The target is an HMA domain-containing protein from the Microgenomates group.

Target sequence: MIKKTYKIKGMHCSSCPMLIEGELEDIGVKSRANYQKQIVEVEIEDERVTDEDIRQAVKRAGYEVEI

Starting antibody Fv, numbered sequentially along each chain: VH: QVQLVQSGAEVKKPGSSVKVSCKASGGNFSESLIGWVRQAPGQGLEWVGSVLVVFRLTNYARKFQGRVTITADKSSNIAYMELTSLRFEDTAVYYCARPQDEEDDWGYQRGPGAMAVWGQGTTVTVSS VL: QSALTQPPSASGSPGQSVTISCTGTYNDIRSSDYVSWYQQHAGKVPKLMIFEVNKRPSGVPDRFSGSKSGNTASLTVSGLQAEDEADYYCSSFSLKTRLMVFGGGTKLTVL

Computed backbone of the complex, before any changes:
């Protein structure tokens, strides 16, 4: 199991985390997003899950990962 | 300190519609999830659907798809559930519910689907 | 589609412990931490007792506890009291769909 933190661009309300967390759950990734810090912490159990998979999930929620 | 107050009991004929209101006081209505749960006499709790108010995002349980519409008015802090083509088996108490606004020590939302606040319920009776 | 199976009834004597199970049909419980338990006394609205598997809202006594193992969640009521006699419902919540599924309920009788 790998833990990572990604910086997120575009969260503007306390409900934004649920959308991000929902898309990550859909690809088997447990996560917690923090609106005030503009981050998401993820737990990756499946080594097949890549940074690009994470970025695409965040993008489907309507947000972007910052590099 | 968050409260949900629902509209009064309704008696309806089969084939008609009902619209139940749920007025929120306290808390952050615009950034909450408002869920609707029903309970037929002597039966268990059944999820109807929800609205994530700020985005107006709705999802309905498959059983109600096509007959239910859930809306919210941010200016009045009222959510609504409308159920159409009423049947006898739609006789139930209808509740609105929402999570509490609570964050952990890291600022993460706790219990996003944990319905901590419930309205008093609205009895809808469908009879001819 | 998803259903949560609970025993229809449970019982215990004052001071004992009772455990109520909640088993998912698919991976509803195994794959999600958004499991809650609700208490409902006759004629009353449901009350949240446990959320996120094992967390208690403020004001819920610590004799109510939750856990999960595999695809089964459990509510344990220790030090059973007469006022614990009620119906108990488990639920799971999907973050993506924002849909909730309830168990069928367990009537807890205090002997």
């Amino acid at each position: 199991m790998i833990k990572k933190t990604y910086k997120i661009k575009g969260m503007h309300c306390s409900s934004c985390p649920m959308l991000i967390e929902g898309e990550l759950e859909d690809i088997g990734v447990k996560s917690r997003a923090n609106y005030q810090k503009q981050i998401v912490e993820v737990e990756i159990e499946d080594e097949r899950v890549t940074d690009e998979d994470i970025r695409q999930a965040v993008k489907r929620a309507g947000y972007e990962v910052e590099i | 300190q968050v409260q949900l107050v629902q509209s009064g009991a309704e008696v309806k004929k089969p084939g008609s519609s009902v619209k139940v209101s749920c007025k929120a006081s306290g808390g952050n209505f615009s950034e909450s999830l408002i869920g609707w749960v029903r309970q037929a006499p002597g039966q268990g709790l059944e999820w109807v659907g929800s609205v994530l108010v700020v985005f107006r995002l709705t999802n309905y349980a498959r059983k109600f798809q096509g007959r239910v519409t859930i809306t919210a008015d941010k200016s009045s802090n009222i959510a609504y559930m409308e159920l159409t083509s009423l049947r006898f088996e739609d006789t139930a108490v209808y509740y609105c519910a929402r999570p509490q606004d609570e964050e952990d020590d890291w600022g993460y939302q706790r219990g996003p689907g944990a319905m901590a606040v419930w309205g008093q319920g609205t009895t809808v009776t469908v009879s001819s | 589609q998803s259903a949560l199976t609970q025993p229809p009834s449970a019982s215990g004597s004052p001071g004992q412990s009772v455990t109520i199970s909640c088993t998912g049909t698919y991976n509803d419980i195994r794959s999600s931490d958004y499991v809650s338990w609700y208490q409902q006394h006759a004629g009353k609205v449901p009350k949240l007792m446990i959320f996120e598997v094992n967390k208690r809202p403020s004001g819920v006594p610590d004799r109510f506890s939750g856990s999960k193992s595999g695809n089964t969640a459990s509510l344990t009521v220790s030090g059973l009291q007469a006022e614990d006699e009620a119906d108990y419902y488990c639920s799971s919540f999907s973050l993506k769909t924002r849909l909730m599924v309830f168990g069928g309920g367990t009537k807890l009788t205090v002997l």

All structures and binding outcomes here are computed predictions, and none has been tested by experiment.

## Mutant 1: heavy-chain Glu31

Following the mutation of heavy-chain Glu31 to Leu, the antibody is predicted to bind the target far less tightly. In the parent sequence, this CDR-H1 glutamate rests against target Cys13, hydrogen-bonds to the side chain and backbone of target Ser14, and uses its own backbone to bond to target Ser15. The mutant cannot be placed on the target with confidence. A leucine side chain forms no hydrogen bonds, which suggests that this serine-rich patch needs a polar partner. Glu31 is kept.

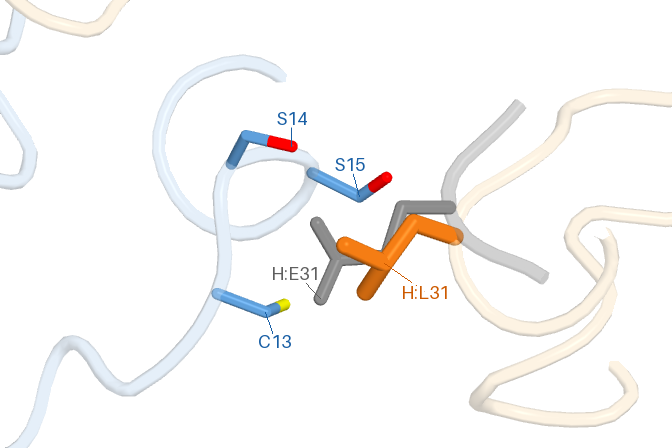
Heavy-chain Glu31 to Leu beside target Cys13, Ser14 and Ser15, with the old side chain in gray, the new one in orange and target residues in blue. In every panel, a dashed line is a polar contact in that particular model; the text goes by what most predictions agree on, which may be fewer bonds.

## Mutant 2: heavy-chain Arg110

In the calculations, changing heavy-chain Arg110 to Glu weakens binding. Neither residue makes a lasting contact with the target from this CDR-H3 position, so the contacts do not explain the loss. Reversing the charge may disturb the loop or its longer-range electrostatics. The parent sequence is unchanged.

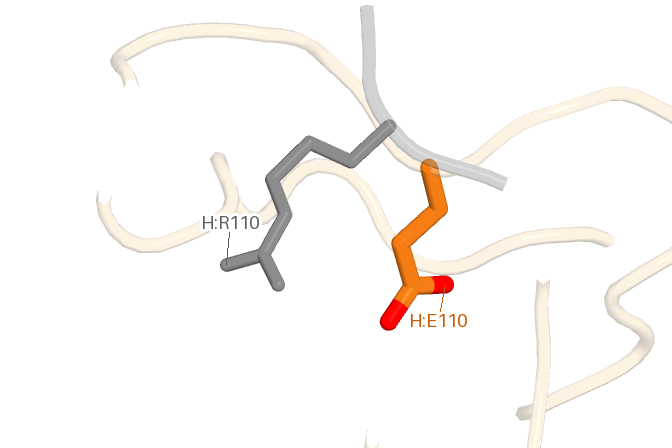
Heavy-chain Arg110 to Glu, with the old binder overlaid on the new pose and no target residue near enough to draw.

## Mutant 3: heavy-chain Ser32 and light-chain Leu95

With heavy-chain Ser32 changed to Asp and light-chain Leu95 to Met, predicted binding is worse. Ser32, in CDR-H1, only grazes target Ser15. Leu95, in CDR-L3, lies against target Glu21 and Glu25 and hydrogen-bonds to Glu25 through its backbone. The mutant has no reliable pose, so its contacts cannot be read, and either mutation could be responsible. Both are discarded.

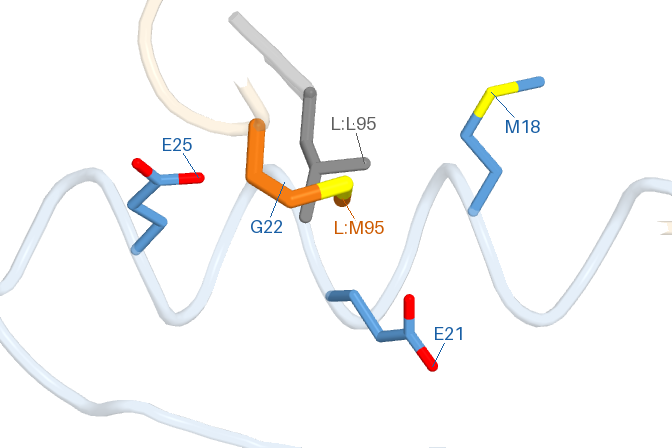
Light-chain Leu95 to Met, shown with target Met18, Glu21, Gly22 and Glu25.

## Mutant 4: heavy-chain Val54 and Gln100

Against the parent sequence, the mutant carrying heavy-chain Val54 to His and Gln100 to Leu wins on predicted affinity. Val54, in CDR-H2, scarcely reaches target Cys13 and Ser15, whereas the larger histidine ring settles against Cys13. Position 100, in CDR-H3, has no steady contact before or after.

Elsewhere, heavy-chain Glu31 gains hydrogen bonds to the side chain and backbone of target Ser15, and heavy-chain Glu103 gains one to target Gln36. A closer fit around Cys13 is a plausible explanation, although an indirect contribution from Leu100 cannot be excluded. Both mutations enter the parent sequence.

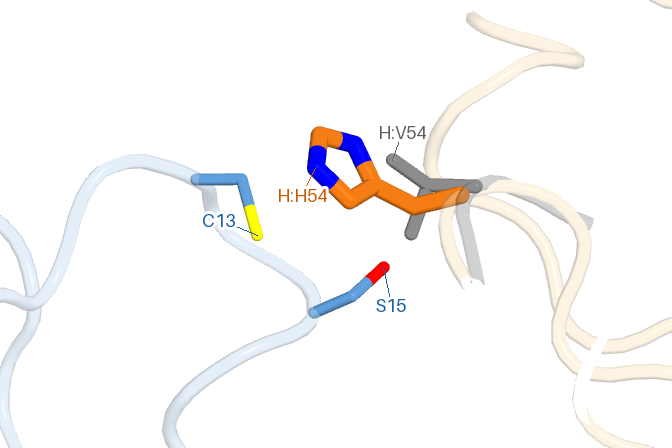
Heavy-chain Val54 to His, shown with target Cys13 and Ser15.

## Mutant 5: heavy-chain Leu57 and light-chain Lys96

After heavy-chain Leu57 to Met and light-chain Lys96 to Gln, the antibody is expected to bind less tightly. In CDR-H2, Met57 makes fuller contact with target Leu19 than the leucine does. In CDR-L3, Gln96 still lies against target Gly22 and Asp26 and has a backbone hydrogen bond to target Glu25, but the lysine's salt bridges to target Glu23 and Asp26 are gone. Losing a positive charge beside this acidic helix probably outweighs the added hydrophobic contact. Neither mutation is retained.

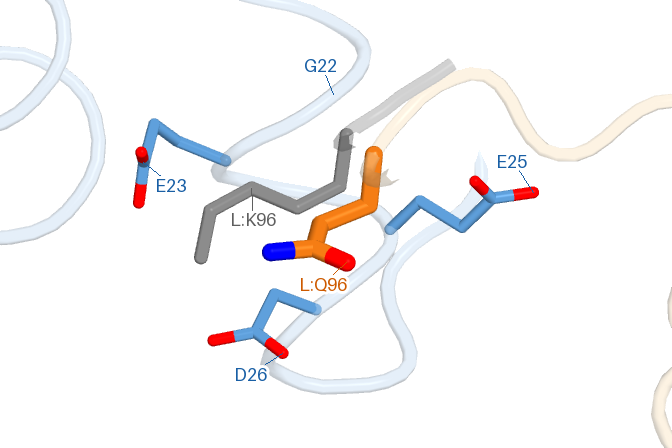
Light-chain Lys96 to Gln, shown with target Gly22, Glu23, Glu25 and Asp26.

## Mutant 6: light-chain Tyr34

Changing light-chain Tyr34 to Asn is predicted to strengthen binding. Both residues merely brush target Glu25 from CDR-L1, so the direct contact explains little. The differences appear elsewhere, as heavy-chain Leu33 and light-chain Leu95 both come to rest against target Met18. Removing the bulky ring may let the two chains sit more snugly around that methionine. Asn34 is carried forward.

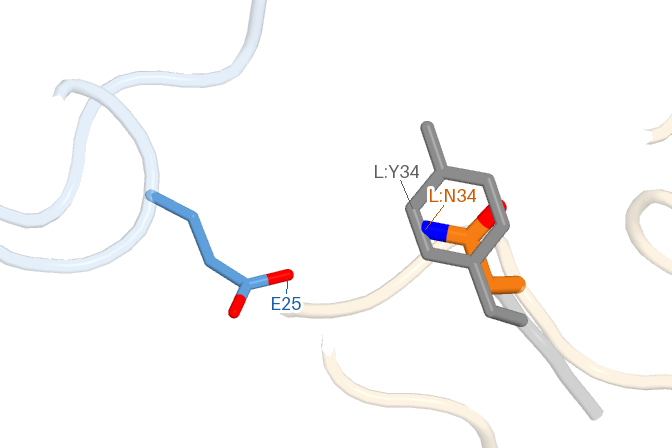
Light-chain Tyr34 to Asn, shown with target Glu25.

## Mutant 7: heavy-chain Pro112 and light-chain Ser32

Under heavy-chain Pro112 to Ala and light-chain Ser32 to Thr, modelled binding is essentially unaffected. Proline and alanine alike make only glancing contact with target Met18 from CDR-H3. In CDR-L1, the serine's faint contact with target Lys30 gives way to an equally faint one between threonine and target Glu25. These marginal positions appear to tolerate the small changes, and the parent sequence stays as it is.

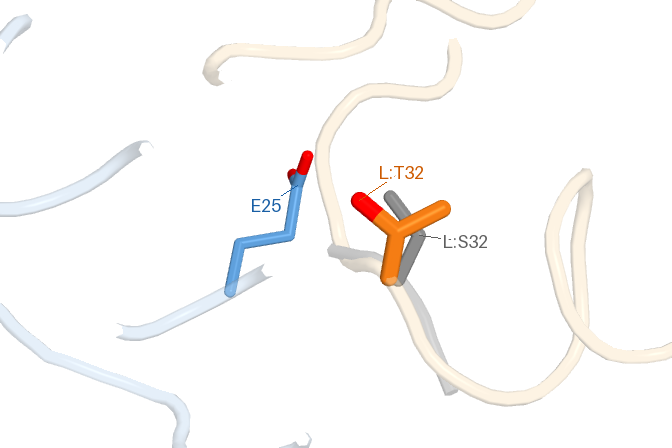
Light-chain Ser32 to Thr, shown with target Glu25.

## Mutant 8: light-chain Asp33 and Lys96

Compared with the parent sequence, the mutant with light-chain Asp33 to Glu and Lys96 to Gln loses heavily on predicted affinity. Glu33 preserves the CDR-L1 salt bridge to target Lys30, while Gln96 again gives up those to target Glu23 and Asp26. A potentially repulsive approach between light-chain framework Lys68 and target Lys30 disappears, without rescuing the mutant.

Gln96 is shared with mutant 5, which points toward the missing charge. The larger loss here may mean that the longer acid at position 33 also fits poorly, but the two mutants differ in other ways too. Both mutations are dropped.

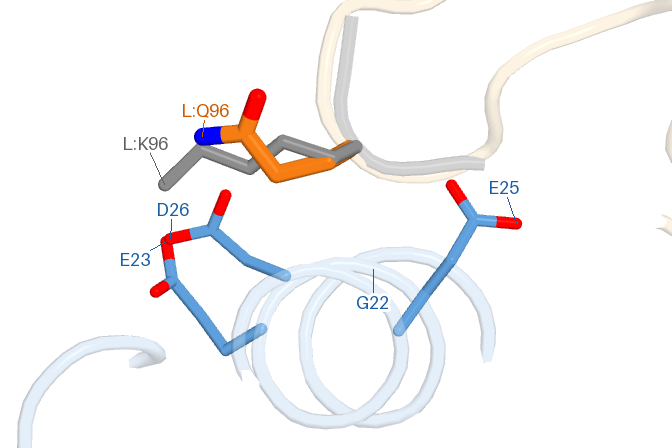
Light-chain Lys96 to Gln, shown with target Gly22, Glu23, Glu25 and Asp26.

## Mutant 9: light-chain Ser94 and Lys96

Following light-chain Ser94 to Ala and Lys96 to Ser, predicted binding is less tight. Alanine lacks the hydroxyl with which Ser94 hydrogen-bonds to target Glu25. Ser96 keeps the backbone bond to Glu25 and hydrogen-bonds to target Asp26, but it cannot form the lysine's salt bridges. Light-chain Leu95 also loses contact with target Met18, while heavy-chain Leu52 gains contact with target Leu19. Both mutations strip polar interactions from CDR-L3, so either may contribute, and neither is kept.

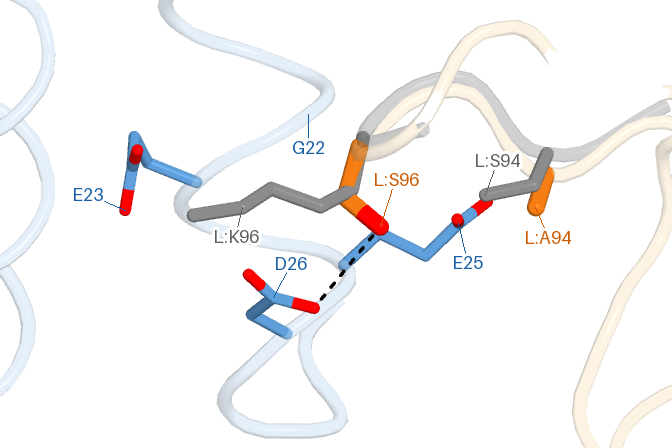
Light-chain Lys96 to Ser and Ser94 to Ala, shown with target Gly22, Glu23, Glu25 and Asp26.

## Mutant 10: heavy-chain Leu52 and Leu57

Changing heavy-chain Leu52 to Ile and Leu57 to Ala greatly weakens computed binding. In the parent sequence, Leu52 lightly touches target Ser15, Met18 and Leu19, and Leu57 just reaches Leu19. The mutant yields no dependable model of the complex. Such light contacts hardly account for so large a loss. Branching next to the backbone at position 52, or the missing bulk at 57, may upset the shape of CDR-H2. Both leucines remain.

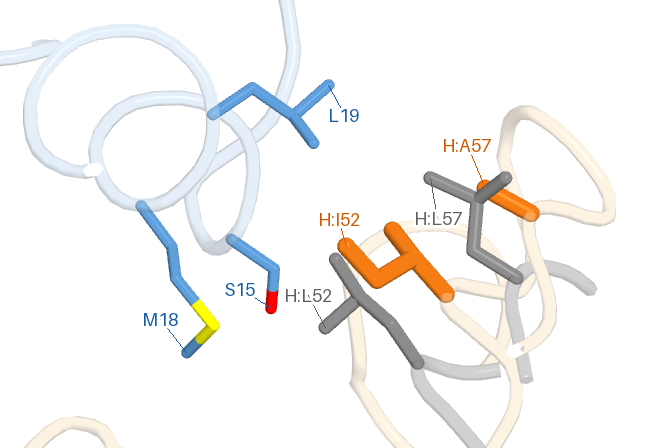
Heavy-chain Leu52 to Ile and Leu57 to Ala, shown with target Ser15, Met18 and Leu19.

## Mutant 11: heavy-chain Glu31 and light-chain Leu95

With heavy-chain Glu31 changed to Ser and light-chain Leu95 to Val, predicted binding is much worse. Ser31 hydrogen-bonds to target Ser14 and keeps its backbone bond to target Ser15, but the glutamate's side-chain bonds to Ser15 are lost. Val95 lies against target Glu21, Gly22 and Glu25 and retains the backbone bond to Glu25, yet no longer reaches target Met18. Both side chains are shorter, so insufficient reach at either site could explain the result. The parent sequence is retained.

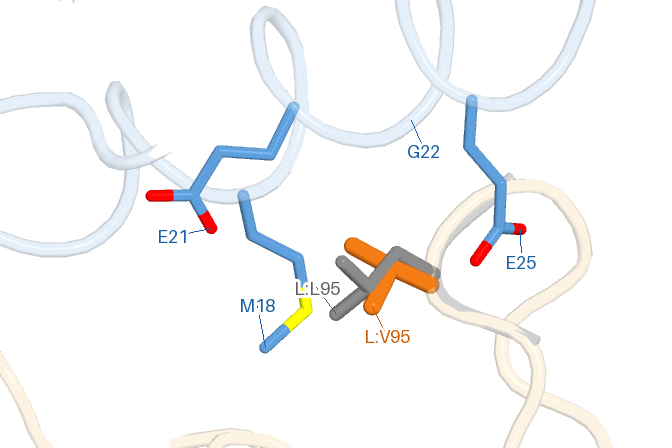
Light-chain Leu95 to Val, shown with target Met18, Glu21, Gly22 and Glu25.

## Mutant 12: heavy-chain Phe55 and light-chain Asn34

Against the parent sequence, the mutant with heavy-chain Phe55 to Tyr and light-chain Asn34 to Tyr loses by a wide margin on predicted affinity. Phe55, in CDR-H2, covers target Cys13, Ser15 and Leu19. Of these, tyrosine keeps only Leu19, while gaining a hydrogen bond to target Tyr63. Heavy-chain Glu31 loses its side-chain bonds to Ser15, although it and heavy-chain Leu52 gain some packing.

Light-chain Tyr34, which skims target Glu25 and Ser31, reverses the favorable mutation of mutant 6 and probably explains part of the loss. The added hydroxyl at position 55 may explain more by displacing the ring. Neither mutation is kept.

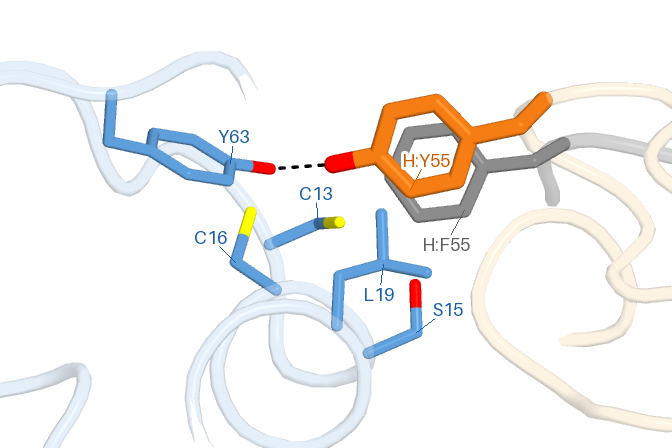
Heavy-chain Phe55 to Tyr, shown with target Cys13, Ser15, Cys16, Leu19 and Tyr63.

## Mutant 13: light-chain Asp33 and Lys96

After light-chain Asp33 to Trp and Lys96 to Val, the antibody is expected to bind far less tightly. Trp33 leans against target Lys30 and Val96 against target Glu25 and Asp26, but neither forms a salt bridge. The backbone bond from position 96 to Glu25 also disappears, as do the bonds from the heavy-chain Glu31 side chain to target Ser15. Hydrophobic contact seems a poor substitute for charge pairing on this part of the target. Both mutations are discarded.

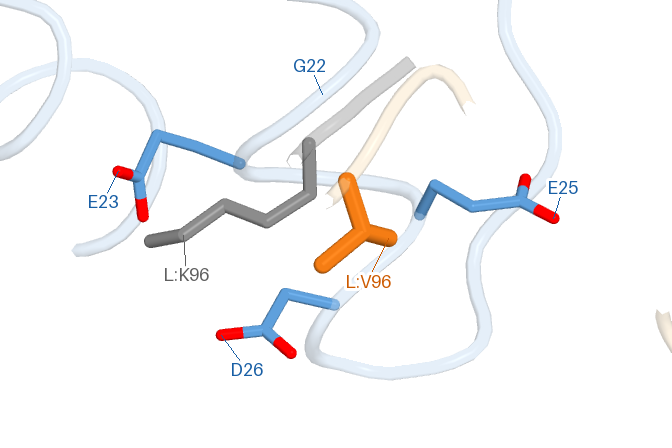
Light-chain Lys96 to Val, shown with target Gly22, Glu23, Glu25 and Asp26.

## Mutant 14: heavy-chain Arg56 and light-chain Leu95

Changing heavy-chain Arg56 to Asp and light-chain Leu95 to Lys is predicted to strengthen binding. Position 56, in CDR-H2, has no stable target contact in either form. Lys95 preserves the leucine's contacts with target Met18 and Glu21 and its backbone bond to target Glu25, and adds a salt bridge to Glu21. Lysine suits such a site because its hydrocarbon stem can pack while its charged tip pairs with an acid.

Heavy-chain Phe55 also gains contact with target Cys16, and the backbone of heavy-chain Gln109 bonds to target Arg32, though heavy-chain Leu33 leaves Met18. The salt bridge is the most visible explanation, but Asp56 may contribute. Both mutations join the parent sequence.

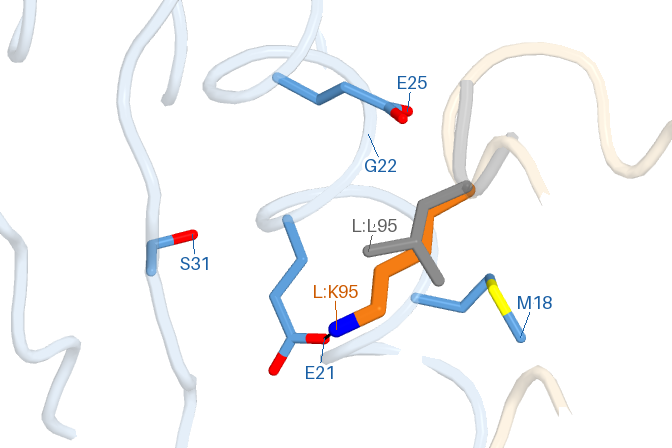
Light-chain Leu95 to Lys, shown with target Met18, Glu21, Gly22, Glu25 and Ser31.

## Mutant 15: light-chain Lys55 and Lys96

Under light-chain Lys55 to Arg and Lys96 to Thr, modelled binding is worse. In CDR-L2, Lys55 sits near the like charge of target Arg32, whereas Arg55 makes no steady contact. Thr96 hydrogen-bonds to target Glu25 and to the backbone of target Gly22 and Asp26, but forfeits the salt bridges to target Glu23 and Asp26. The bond from heavy-chain Gln109 to Arg32 is also lost. Neutral hydrogen bonds again appear unable to replace the lysine's charge, and neither mutation is adopted.

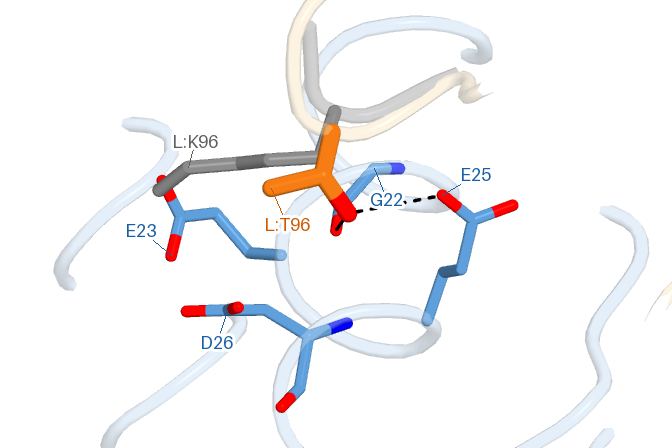
Light-chain Lys96 to Thr, shown with target Gly22, Glu23, Glu25 and Asp26.

## The resulting antibody

The best design is mutant 14, which carries heavy-chain Val54 to His, Arg56 to Asp and Gln100 to Leu, with light-chain Tyr34 to Asn and Leu95 to Lys. It has a confidently modelled interface and is predicted to bind far better than the starting antibody.

Final sequence: VH: QVQLVQSGAEVKKPGSSVKVSCKASGGNFSESLIGWVRQAPGQGLEWVGSVLVHFDLTNYARKFQGRVTITADKSSNIAYMELTSLRFEDTAVYYCARPLDEEDDWGYQRGPGAMAVWGQGTTVTVSS VL: QSALTQPPSASGSPGQSVTISCTGTYNDIRSSDNVSWYQQHAGKVPKLMIFEVNKRPSGVPDRFSGSKSGNTASLTVSGLQAEDEADYYCSSFSKKTRLMVFGGGTKLTVL

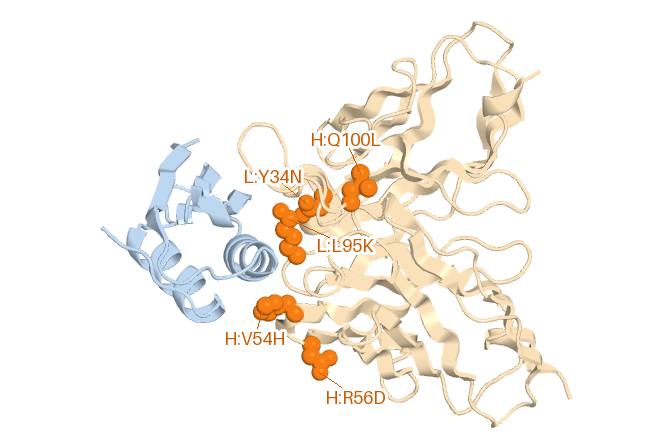
The whole final complex, with the target in pale blue, the antibody in pale orange and side chains that differ from the start as orange spheres.

## What the target wants

Along the target's acidic helix, the predictions favor long, positively charged side chains. Light-chain Lys95 pairs with target Glu21, and light-chain Lys96 with target Glu23 and Asp26, while their backbones and the hydroxyl of light-chain Ser94 bond to target Glu25. Every mutant lacking Lys96 fares worse, although each carries a second mutation. Nearby, target Lys30 is matched by the short acid of light-chain Asp33, and light-chain position 34 does better with asparagine than tyrosine.

Around target Cys13 and Ser15, the models favor a hydrogen-bonding glutamate at heavy-chain position 31 and rings at heavy-chain His54 and Phe55, the latter also covering target Cys16 and Leu19. Target Met18 is enclosed by heavy-chain Leu52 and light-chain Phe93, Lys95 and Arg98. Heavy-chain Glu103, Trp106, Tyr108 and Gln109 hydrogen-bond to target Gln36, Asn34, Glu41 and Arg32 respectively, though no mutant tests them.

The predictions argue against replacing heavy-chain Glu31 with leucine, reversing the charge of heavy-chain Arg110, or trading the light-chain salt bridges for neutral contacts. Less certainly, since the evidence comes from paired mutations, they also disfavor shortening heavy-chain Glu31 or light-chain residue 95, adding a hydroxyl to heavy-chain Phe55, and reshaping the two CDR-H2 leucines together.